Scientist: The target is the Transcription regulator PadR N-terminal domain-containing protein from Amycolatopsis.

Target sequence: MEISQLLKGVLDLAVLAVLRGEDGYGYDVLRRLRIAGLQEVGDASVYGTLRRLYKAGLLTSYVVPSEEGPHRKYYSLNEPGRQRLEESGQTWRTFATTMNSLLGEAA

Starting nanobody sequence: EVQLVESGGGLVQPGRSLTLSCAASGFTIDDYIMGWYRQAPGKQRELVAAIWDDNTMYADSVKGRFTISRDNAKNSIYLQMNSLRPEDTALYYCAAVGDSPSKDYWGQGTQVTVSS

Predicted complex (target, then binder):
């Protein structure tokens, strides 16, 4: 099973986790996910996830001015998004503990 | 192929109005920041107005005089320019700003000249 297949189930969680640390535009988020070790994550998947989370009311957006380039849309985690991250993080932790137990690793 | 095509520029007298149009093809504008930028000779390009989702933003110099709008069905944006002044003279560009620098698209521009 490829890591990209695992990510399809948890990409929302990963994106929310990145934004908890710092606001970012689409490319910032993609870069941070790849630096964190998710090298195979696709750009369209990340950008689509950001837009979906925004439309679901879990993110806010604002425009950052630039003197010479275009103004960019930055995403910020709002309070419903923080709650979703905490809830999904607990679900993931329970799942990961169960899987590690089944594989014979310490929980 | 992604294209942004501006139209509606021209020569007008001070105090008059113009409407600029920008038609997008090759992508849908829904998820982009759509905007109007302008560049006068010898000056840096500046944001005039932007629209994204339910938000708009205007440069201070045009606030109250210019209105950006969006028509998703026509995949187009517009700039209504009222009470034009000579300092509004510039090449006006339509831009679509995506999620990464490789997804930024610019039109060729339309000239607006405000002169007696």
């Amino acid at each position: 099973m490829e890591i990209s297949q695992l990510l399809k189930g948890v990409l929302d969680l990963a994106v929310l986790a990145v934004l908890r640390g710092e606001d970012g535009y689409g490319y910032d988020v993609l870069r941070r996910l790849r630096i964190a070790g998710l090298q195979e994550v696709g750009d369209a998947s990340v950008y689509g996830t950001l837009r979906r989370l925004y439309k679901a009311g879990l993110l806010t957006s604002y425009v950052v001015p630039s003197e010479e380039g275009p103004h960019r849309k930055y995403y910020s985690l709002n309070e419903p998004g923080r709650q979703r991250l905490e809830e999904s993080g607990q679900t993931w932790r329970t799942f990961a503990t169960t899987m590690n137990s089944l594989l014979g690793e310490a929980a | 192929e992604v294209q942004l095509v501006e139209s509606g520029g021209g020569l007008v007298q001070p105090g008059r109005s113009l409407t600029l149009s920008c038609a997008a093809s090759g992508f849908t504008i829904d998820d982009y920041i759509m905007g109007w930028y302008r560049q006068a000779p010898g000056k840096q390009r500046e944001l005039v107005a932007a629209i994204w989702d339910d938000n708009t933003m205007y440069a201070d110099s045009v606030k109250g005089r210019f209105t950006i709008s969006r028509d998703n069905a026509k995949n187009s944006i517009y700039l209504q320019m009222n009470s034009l002044r000579p300092e509004d003279t510039a090449l006006y560009y339509c831009a679509a700003v995506g999620d990464s620098p490789s997804k930024d698209y610019w039109g060729q521009g339309t000239q607006v000249t405000v002169s007696s």

Colleague: All structures here are predicted, and every binding outcome is computed from them rather than measured.

Scientist: What does Asp99→Arg + Pro101→Asn do in the binder's CDR3?

Colleague: Asp99 has a salt bridge to target Arg51, a backbone hydrogen bond to Tyr27 and contact with Tyr47, while Pro101 rests against target Tyr25, Tyr27 and Arg72. The design comes out far behind the start in the prediction, with no reliable placement. Charge reversal near Arg51 may contribute, but the mutations aren't separated.

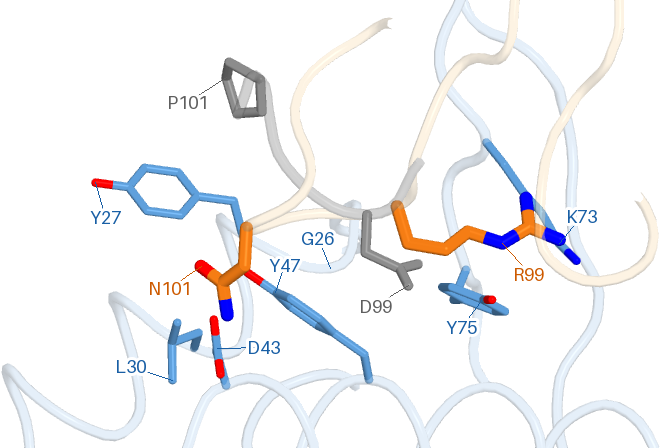
Asp99→Arg + Pro101→Asn overlaid on the earlier pose, with old side chains gray, new ones orange and target residues, including Tyr27 and Tyr47, blue. Dashes in these pictures mark polar contacts in a single prediction; a bond that most other predictions lack is treated as absent in the text.

Scientist: How about Asn55→Lys + Lys103→Gln?

Colleague: Asn55 in CDR2 grazes target Tyr54 and Ser61, and Lys103 in CDR3 has no consistent partner. This is a predicted gain and becomes the current lead. Binder Lys55 hydrogen-bonds to the backbone of target Ser61, and Gln103 brushes target Tyr47. Either mutation could be responsible.

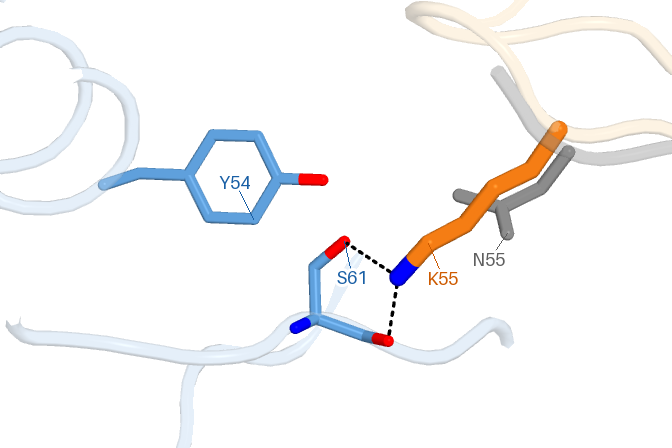
Asn55→Lys beside target Tyr54 and Ser61.

Scientist: And Pro101→Val on that background?

Colleague: Here the proline lies against target Tyr27 and Arg72. The mutation is predicted to be harmful. Valine only skims Arg72, and although neighboring residues add contacts, the loop may miss proline's rigid ring.

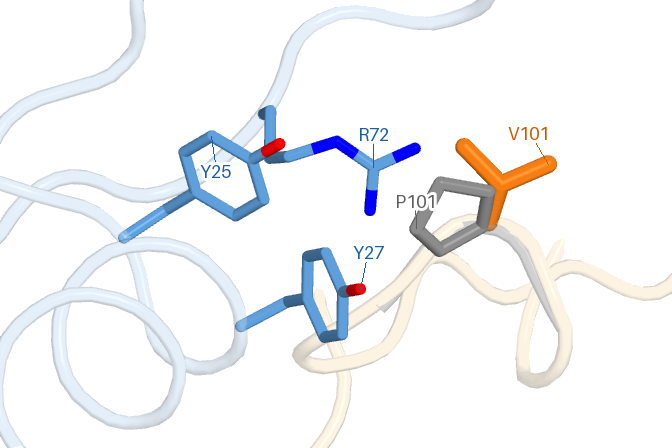
Pro101→Val with target Tyr25, Tyr27 and Arg72.

Scientist: What happens next door with Ser100→Glu?

Colleague: Ser100 leans on target Tyr27. The prediction is about level, so serine stays. Glutamate keeps that contact and adds target Tyr47, but approaches Asp43, where repulsion may cancel the benefit.

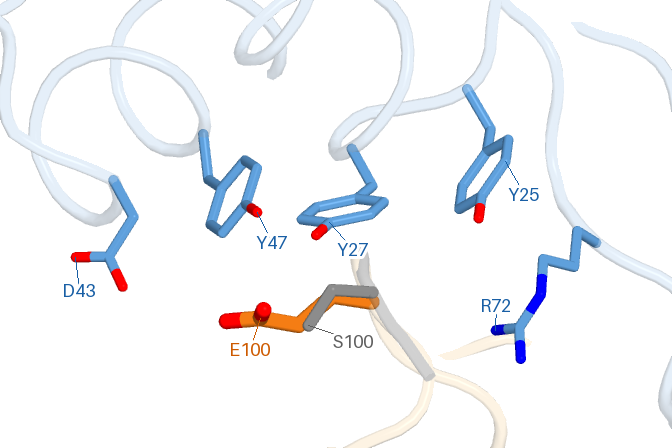
Ser100→Glu near target Tyr27, Asp43 and Tyr47.

Scientist: What about Gly98→Asp, also in CDR3?

Colleague: Gly98 lightly touches target Arg72. This design is less likely to bind, by the model. Aspartate gets no better hold on Arg72, while binder Asp99 and Ser100 lose their backbone bond and packing with target Tyr27. A side chain here probably disturbs the loop's shape.

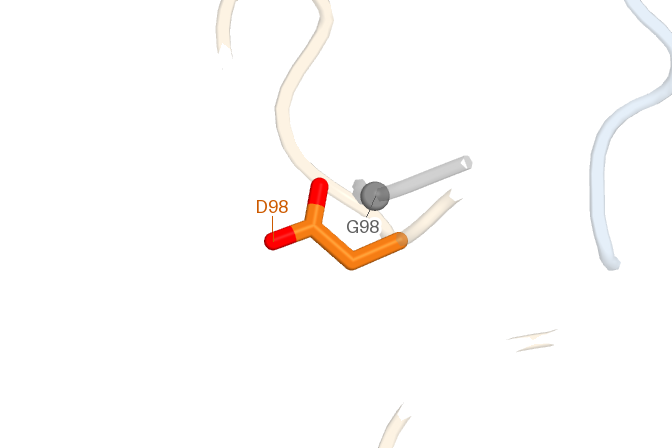
Gly98→Asp, with no target residue near enough to show.

Scientist: How does Asp53→Tyr + Gly98→Gln fare?

Colleague: Asp53 in CDR2 hydrogen-bonds to target Tyr54 and pairs with Lys73, while Gly98 grazes target Arg72. The result is a predicted loss. Tyr53 rests against target Tyr54 and Lys55 without either polar link, and Gln98 merely brushes target Arg51 and Arg72. Losing the acid, the glycine or both could explain it.

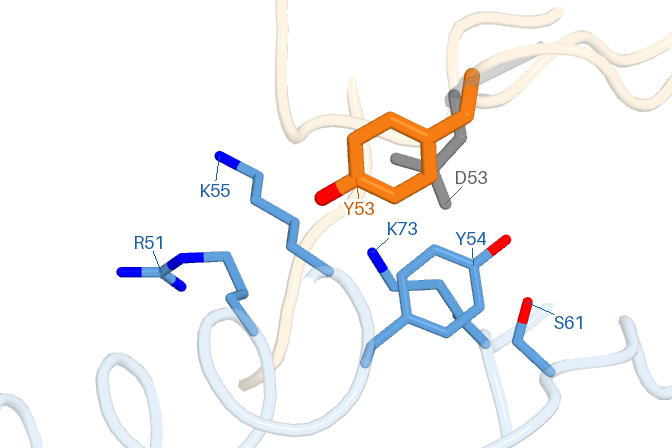
Asp53→Tyr among target Tyr54, Lys55 and Lys73.

Scientist: And Asp53→Glu, at that same contact with target Tyr54 and Lys73?

Colleague: It comes out ahead in the prediction and becomes the current lead. Glutamate retains the hydrogen bond and salt bridge. Its extra reach may suit them, but several contacts disappear elsewhere, including binder Lys55's bond to target Ser61, so the contacts don't clearly explain the gain.

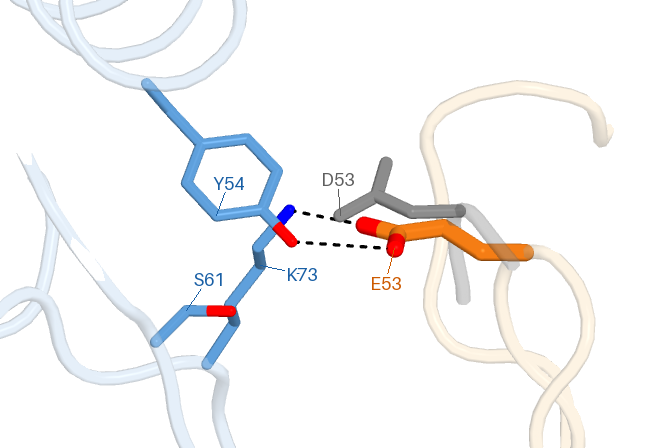
Asp53→Glu with target Tyr54, Ser61 and Lys73.

Scientist: What comes of Ser100→Leu + Asp104→Met?

Colleague: Ser100 touches target Tyr27, and Asp104 in CDR3 forms a salt bridge with target Arg72. The predicted loss is large, and no dependable binding arrangement emerges. Removing the arginine's charge partner is a plausible cause, though leucine may contribute.

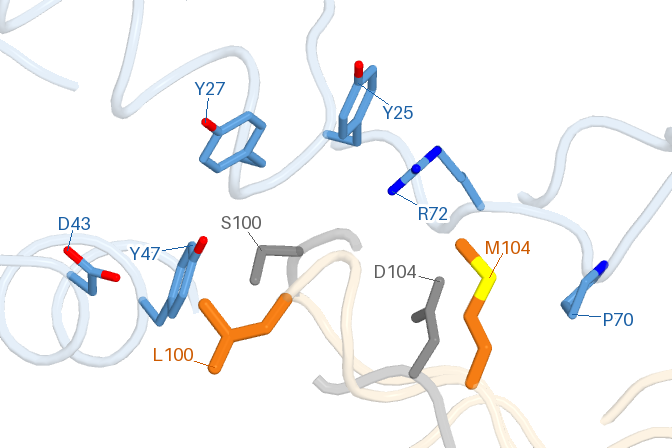
Ser100→Leu + Asp104→Met near target Tyr27, Pro70 and Arg72.

Scientist: How about Asp31→Phe + Gly98→Phe?

Colleague: In the current lead, Asp31 in CDR1 has no stable contact, and Gly98 just reaches target Arg72. The design is far less likely to bind, by the model, and its position is uncertain. The bulky rings may be hard to accommodate.

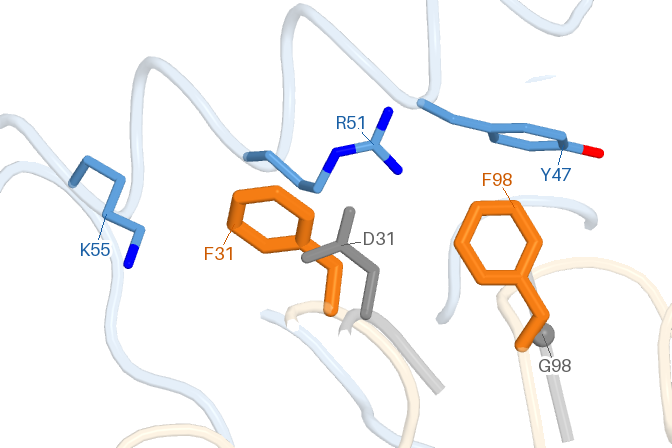
Asp31→Phe + Gly98→Phe with target Tyr47, Arg51 and Lys55.

Scientist: What does Glu53→His + Pro101→Glu do?

Colleague: Glu53 links to target Tyr54 and Lys73, and Pro101 now meets target Tyr25, Tyr27 and Glu68. The pair is predicted to be very harmful, leaving no trustworthy complex. It removes an acid beside a lysine and adds one near a glutamate, and either could be costly.

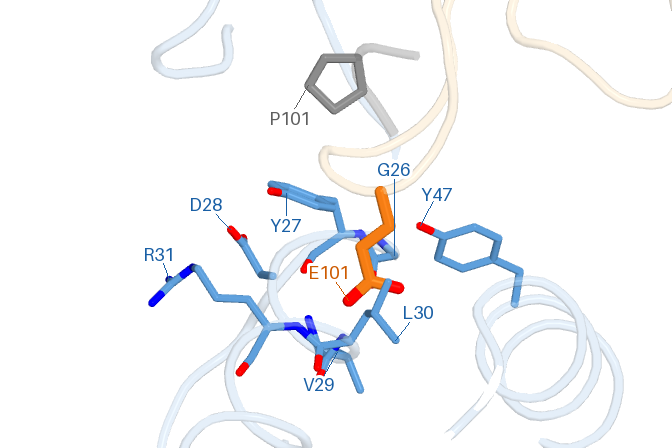
Pro101→Glu overlaid on the earlier pose, near target Tyr27, Asp28 and Tyr47.

Scientist: And Asp99→Glu?

Colleague: Asp99 engages target Tyr27, Tyr47 and Arg51. This design falls behind in the prediction. Glutamate keeps those partners and adds a hydrogen bond to target Tyr75, while binder Pro101 leaves target Tyr25. The contacts offer no clear reason for the loss.

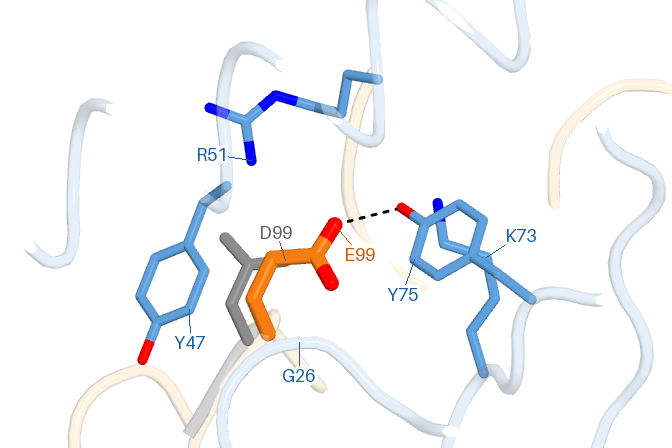
Asp99→Glu among target Tyr47, Arg51 and Tyr75.

Scientist: Where does Pro101→Leu + Gln103→Asn land?

Colleague: Pro101 sits against target Tyr25, Tyr27 and Glu68, and Gln103 skims target Tyr47. It lands far behind in the prediction, without a settled pose. Since valine at 101 also loses ground, removing proline is the likelier cause, though that is unproven.

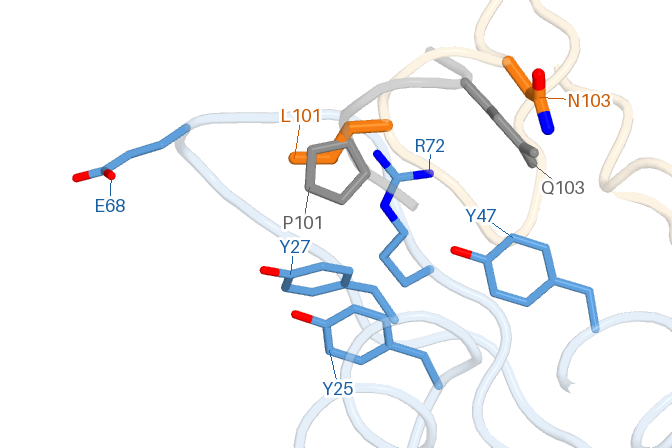
Pro101→Leu + Gln103→Asn with target Tyr25, Tyr27, Tyr47 and Glu68.

Scientist: What about Trp52→Leu + Pro101→Asp?

Colleague: Trp52 in CDR2 covers target Val63, and Pro101 has those same partners. This is a large predicted loss, and the binder can't be placed reliably. Shrinking the aromatic surface could matter, as could exchanging proline for an acid near target Glu68.

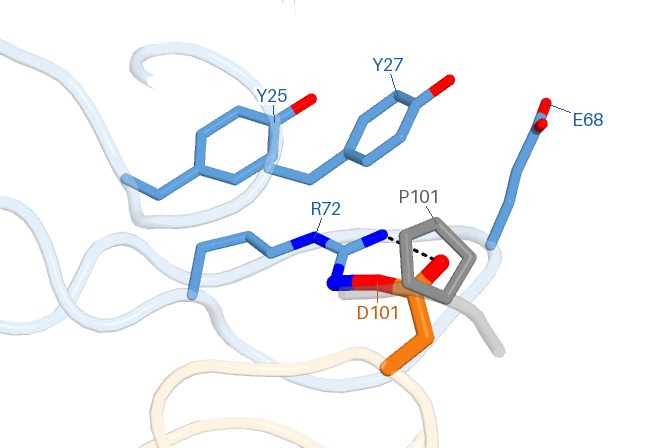
Pro101→Asp beside target Tyr25, Tyr27 and Glu68.

Scientist: How does Ile33→Val fare in CDR1?

Colleague: Ile33 contacts target Val63, Arg72 and Lys73. The mutation is predicted to be harmless but no real help, so the current lead stands. Valine keeps Val63 and Lys73. Binder Asp31 and Trp52 regain polar links to target Arg51 and Ser61, perhaps offsetting Pro101's lost tyrosine contacts.

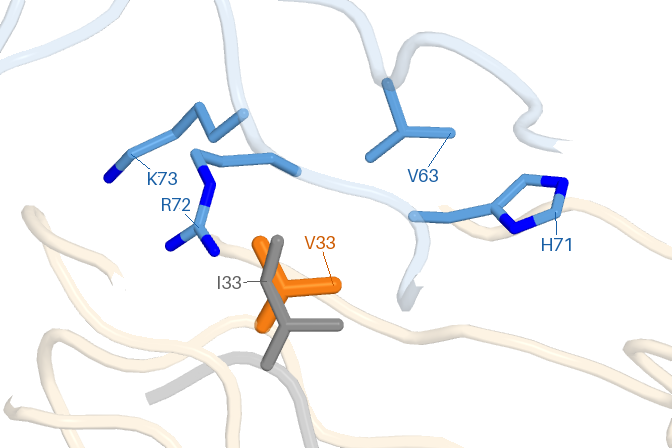
Ile33→Val with target Val63, Arg72 and Lys73.

Scientist: And Asp99→Asn + Pro101→Ile?

Colleague: Asp99 pairs with target Arg51, and both binder residues contact target Tyr27. By the model, binding is much less likely, with no credible pose to inspect. Losing the charge, proline's constraint or both may unsettle CDR3.

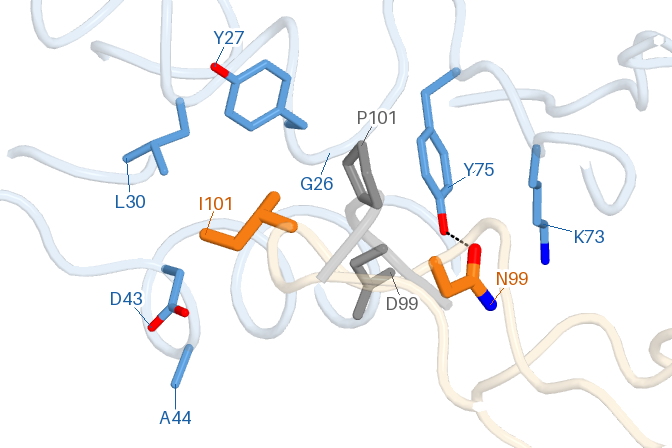
Asp99→Asn + Pro101→Ile near target Tyr27, Asp43 and Tyr75.

Scientist: What happens with Ile33→Val + Asp99→Glu?

Colleague: Ile33 lies against target Val63, Arg72 and Lys73, and Asp99 meets target Tyr27, Tyr47 and Arg51. Together the mutations give a predicted gain, making this the current lead. Glu99 keeps those partners, touches target Gly26, hydrogen-bonds to Tyr75 and forms a salt bridge with Lys73. Neither mutation helps alone, and the Lys73 bridge from position 99 appears only with both, so the smaller valine may let that lysine meet the longer acid.

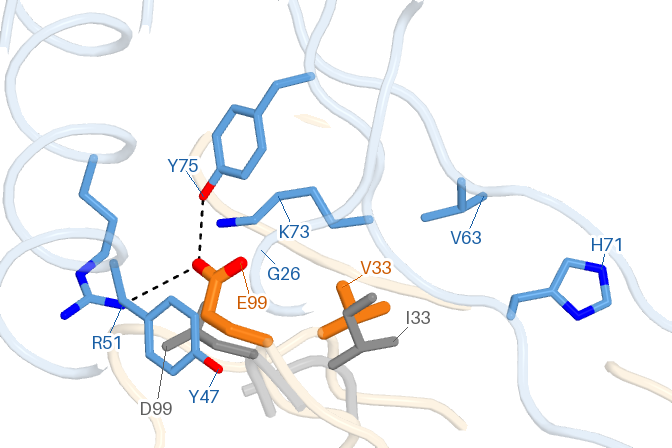
Ile33→Val + Asp99→Glu among target Arg51, Val63, Lys73 and Tyr75.

Scientist: From there, what does Glu99→Asp + Gln103→Lys do?

Colleague: Glu99 holds the network just described, and Gln103 brushes target Tyr47. The design comes out behind in the prediction. Aspartate loses target Gly26, Lys73 and Tyr75, and Lys103 finds no lasting partner. That fits a need for reach when binder Val33 is present, although position 103 may contribute.

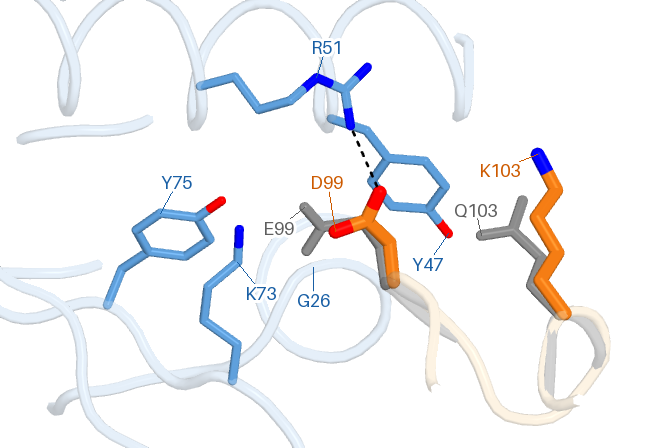
Glu99→Asp + Gln103→Lys with target Tyr47, Arg51, Lys73 and Tyr75.

Scientist: How about Asp104→Pro?

Colleague: Asp104 pairs with target Arg72. Replacing it is predicted to be very harmful. Proline touches target Pro70 but cannot form the salt bridge, and binder Glu53 loses its links to target Ser61 and Lys73. Both the missing charge and a constrained backbone could be involved.

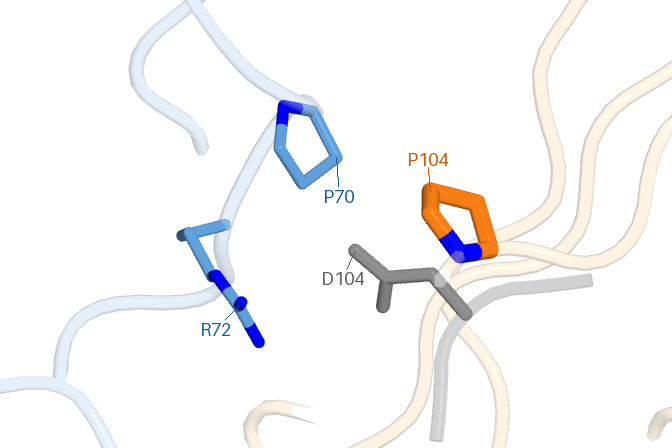
Asp104→Pro beside target Pro70 and Arg72.

Scientist: And Val97→Phe?

Colleague: Val97 in CDR3 nestles against target Pro70 and Arg72. This is a predicted loss. Phenylalanine contacts Pro70 and His71 instead, framework Tyr37 trades its bond to the target His71 backbone for other contacts with that residue, and Glu99 loses target Lys73. The larger ring probably displaces its neighbors.

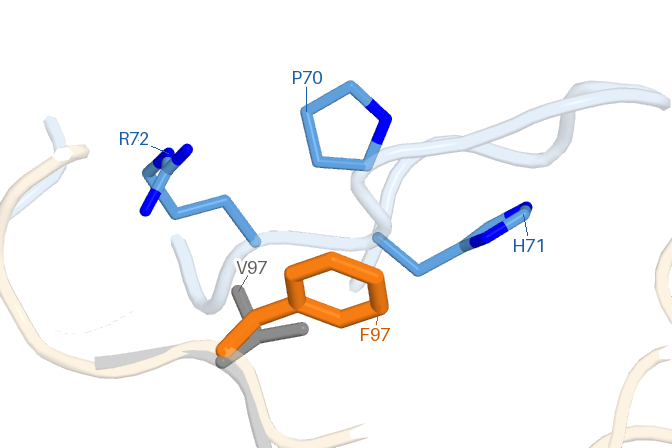
Val97→Phe with target Pro70, His71 and Arg72.

Scientist: Which design ranks highest overall?

Colleague: The one carrying Ile33→Val + Asp53→Glu + Asn55→Lys + Asp99→Glu + Lys103→Gln, which comes out far ahead of the start in the prediction and has a confidently modelled interface.

Its sequence: EVQLVESGGGLVQPGRSLTLSCAASGFTIDDYVMGWYRQAPGKQRELVAAIWEDKTMYADSVKGRFTISRDNAKNSIYLQMNSLRPEDTALYYCAAVGESPSQDYWGQGTQVTVSS

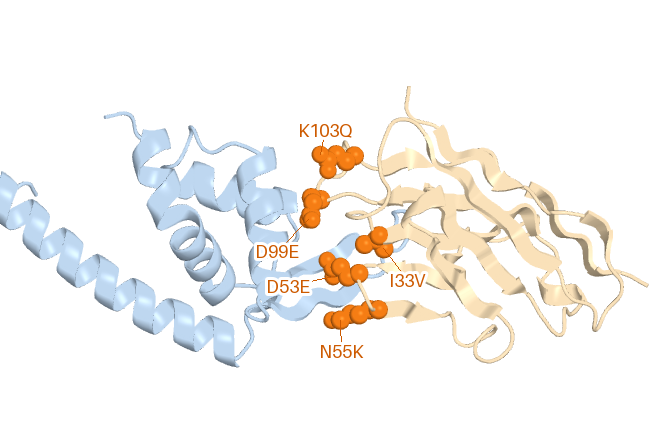
The whole complex, with the target pale blue, the binder pale orange and side chains that differ from the start as orange spheres.

Scientist: So what does this target want from a binder?

Colleague: The predictions favor acids facing its basic residues: binder Asp31 and Glu99 at target Arg51, Glu53 and Glu99 at target Lys73, and Asp104 at target Arg72. Glutamate is preferred to aspartate at 53, but at 99 only alongside Val33. Binder Lys55 and Gln103 are supported as a pair.

Around those charges, the modelled interface uses aromatic and nonpolar packing. Binder Val33, Trp52 and Met57 cover target Val63, while Val97 and framework Tyr37, Leu47 and Trp106 meet the target's Pro70 and His71 loop.

In CDR3, the predictions favor keeping a compact Val97, a flexible Gly98 and a rigid Pro101, while position 100 tolerates glutamate. They disfavor designs that add bulk at 97 or 98, replace that proline, or remove the acids at 53, 99 or 104, though much of this evidence comes from paired mutations.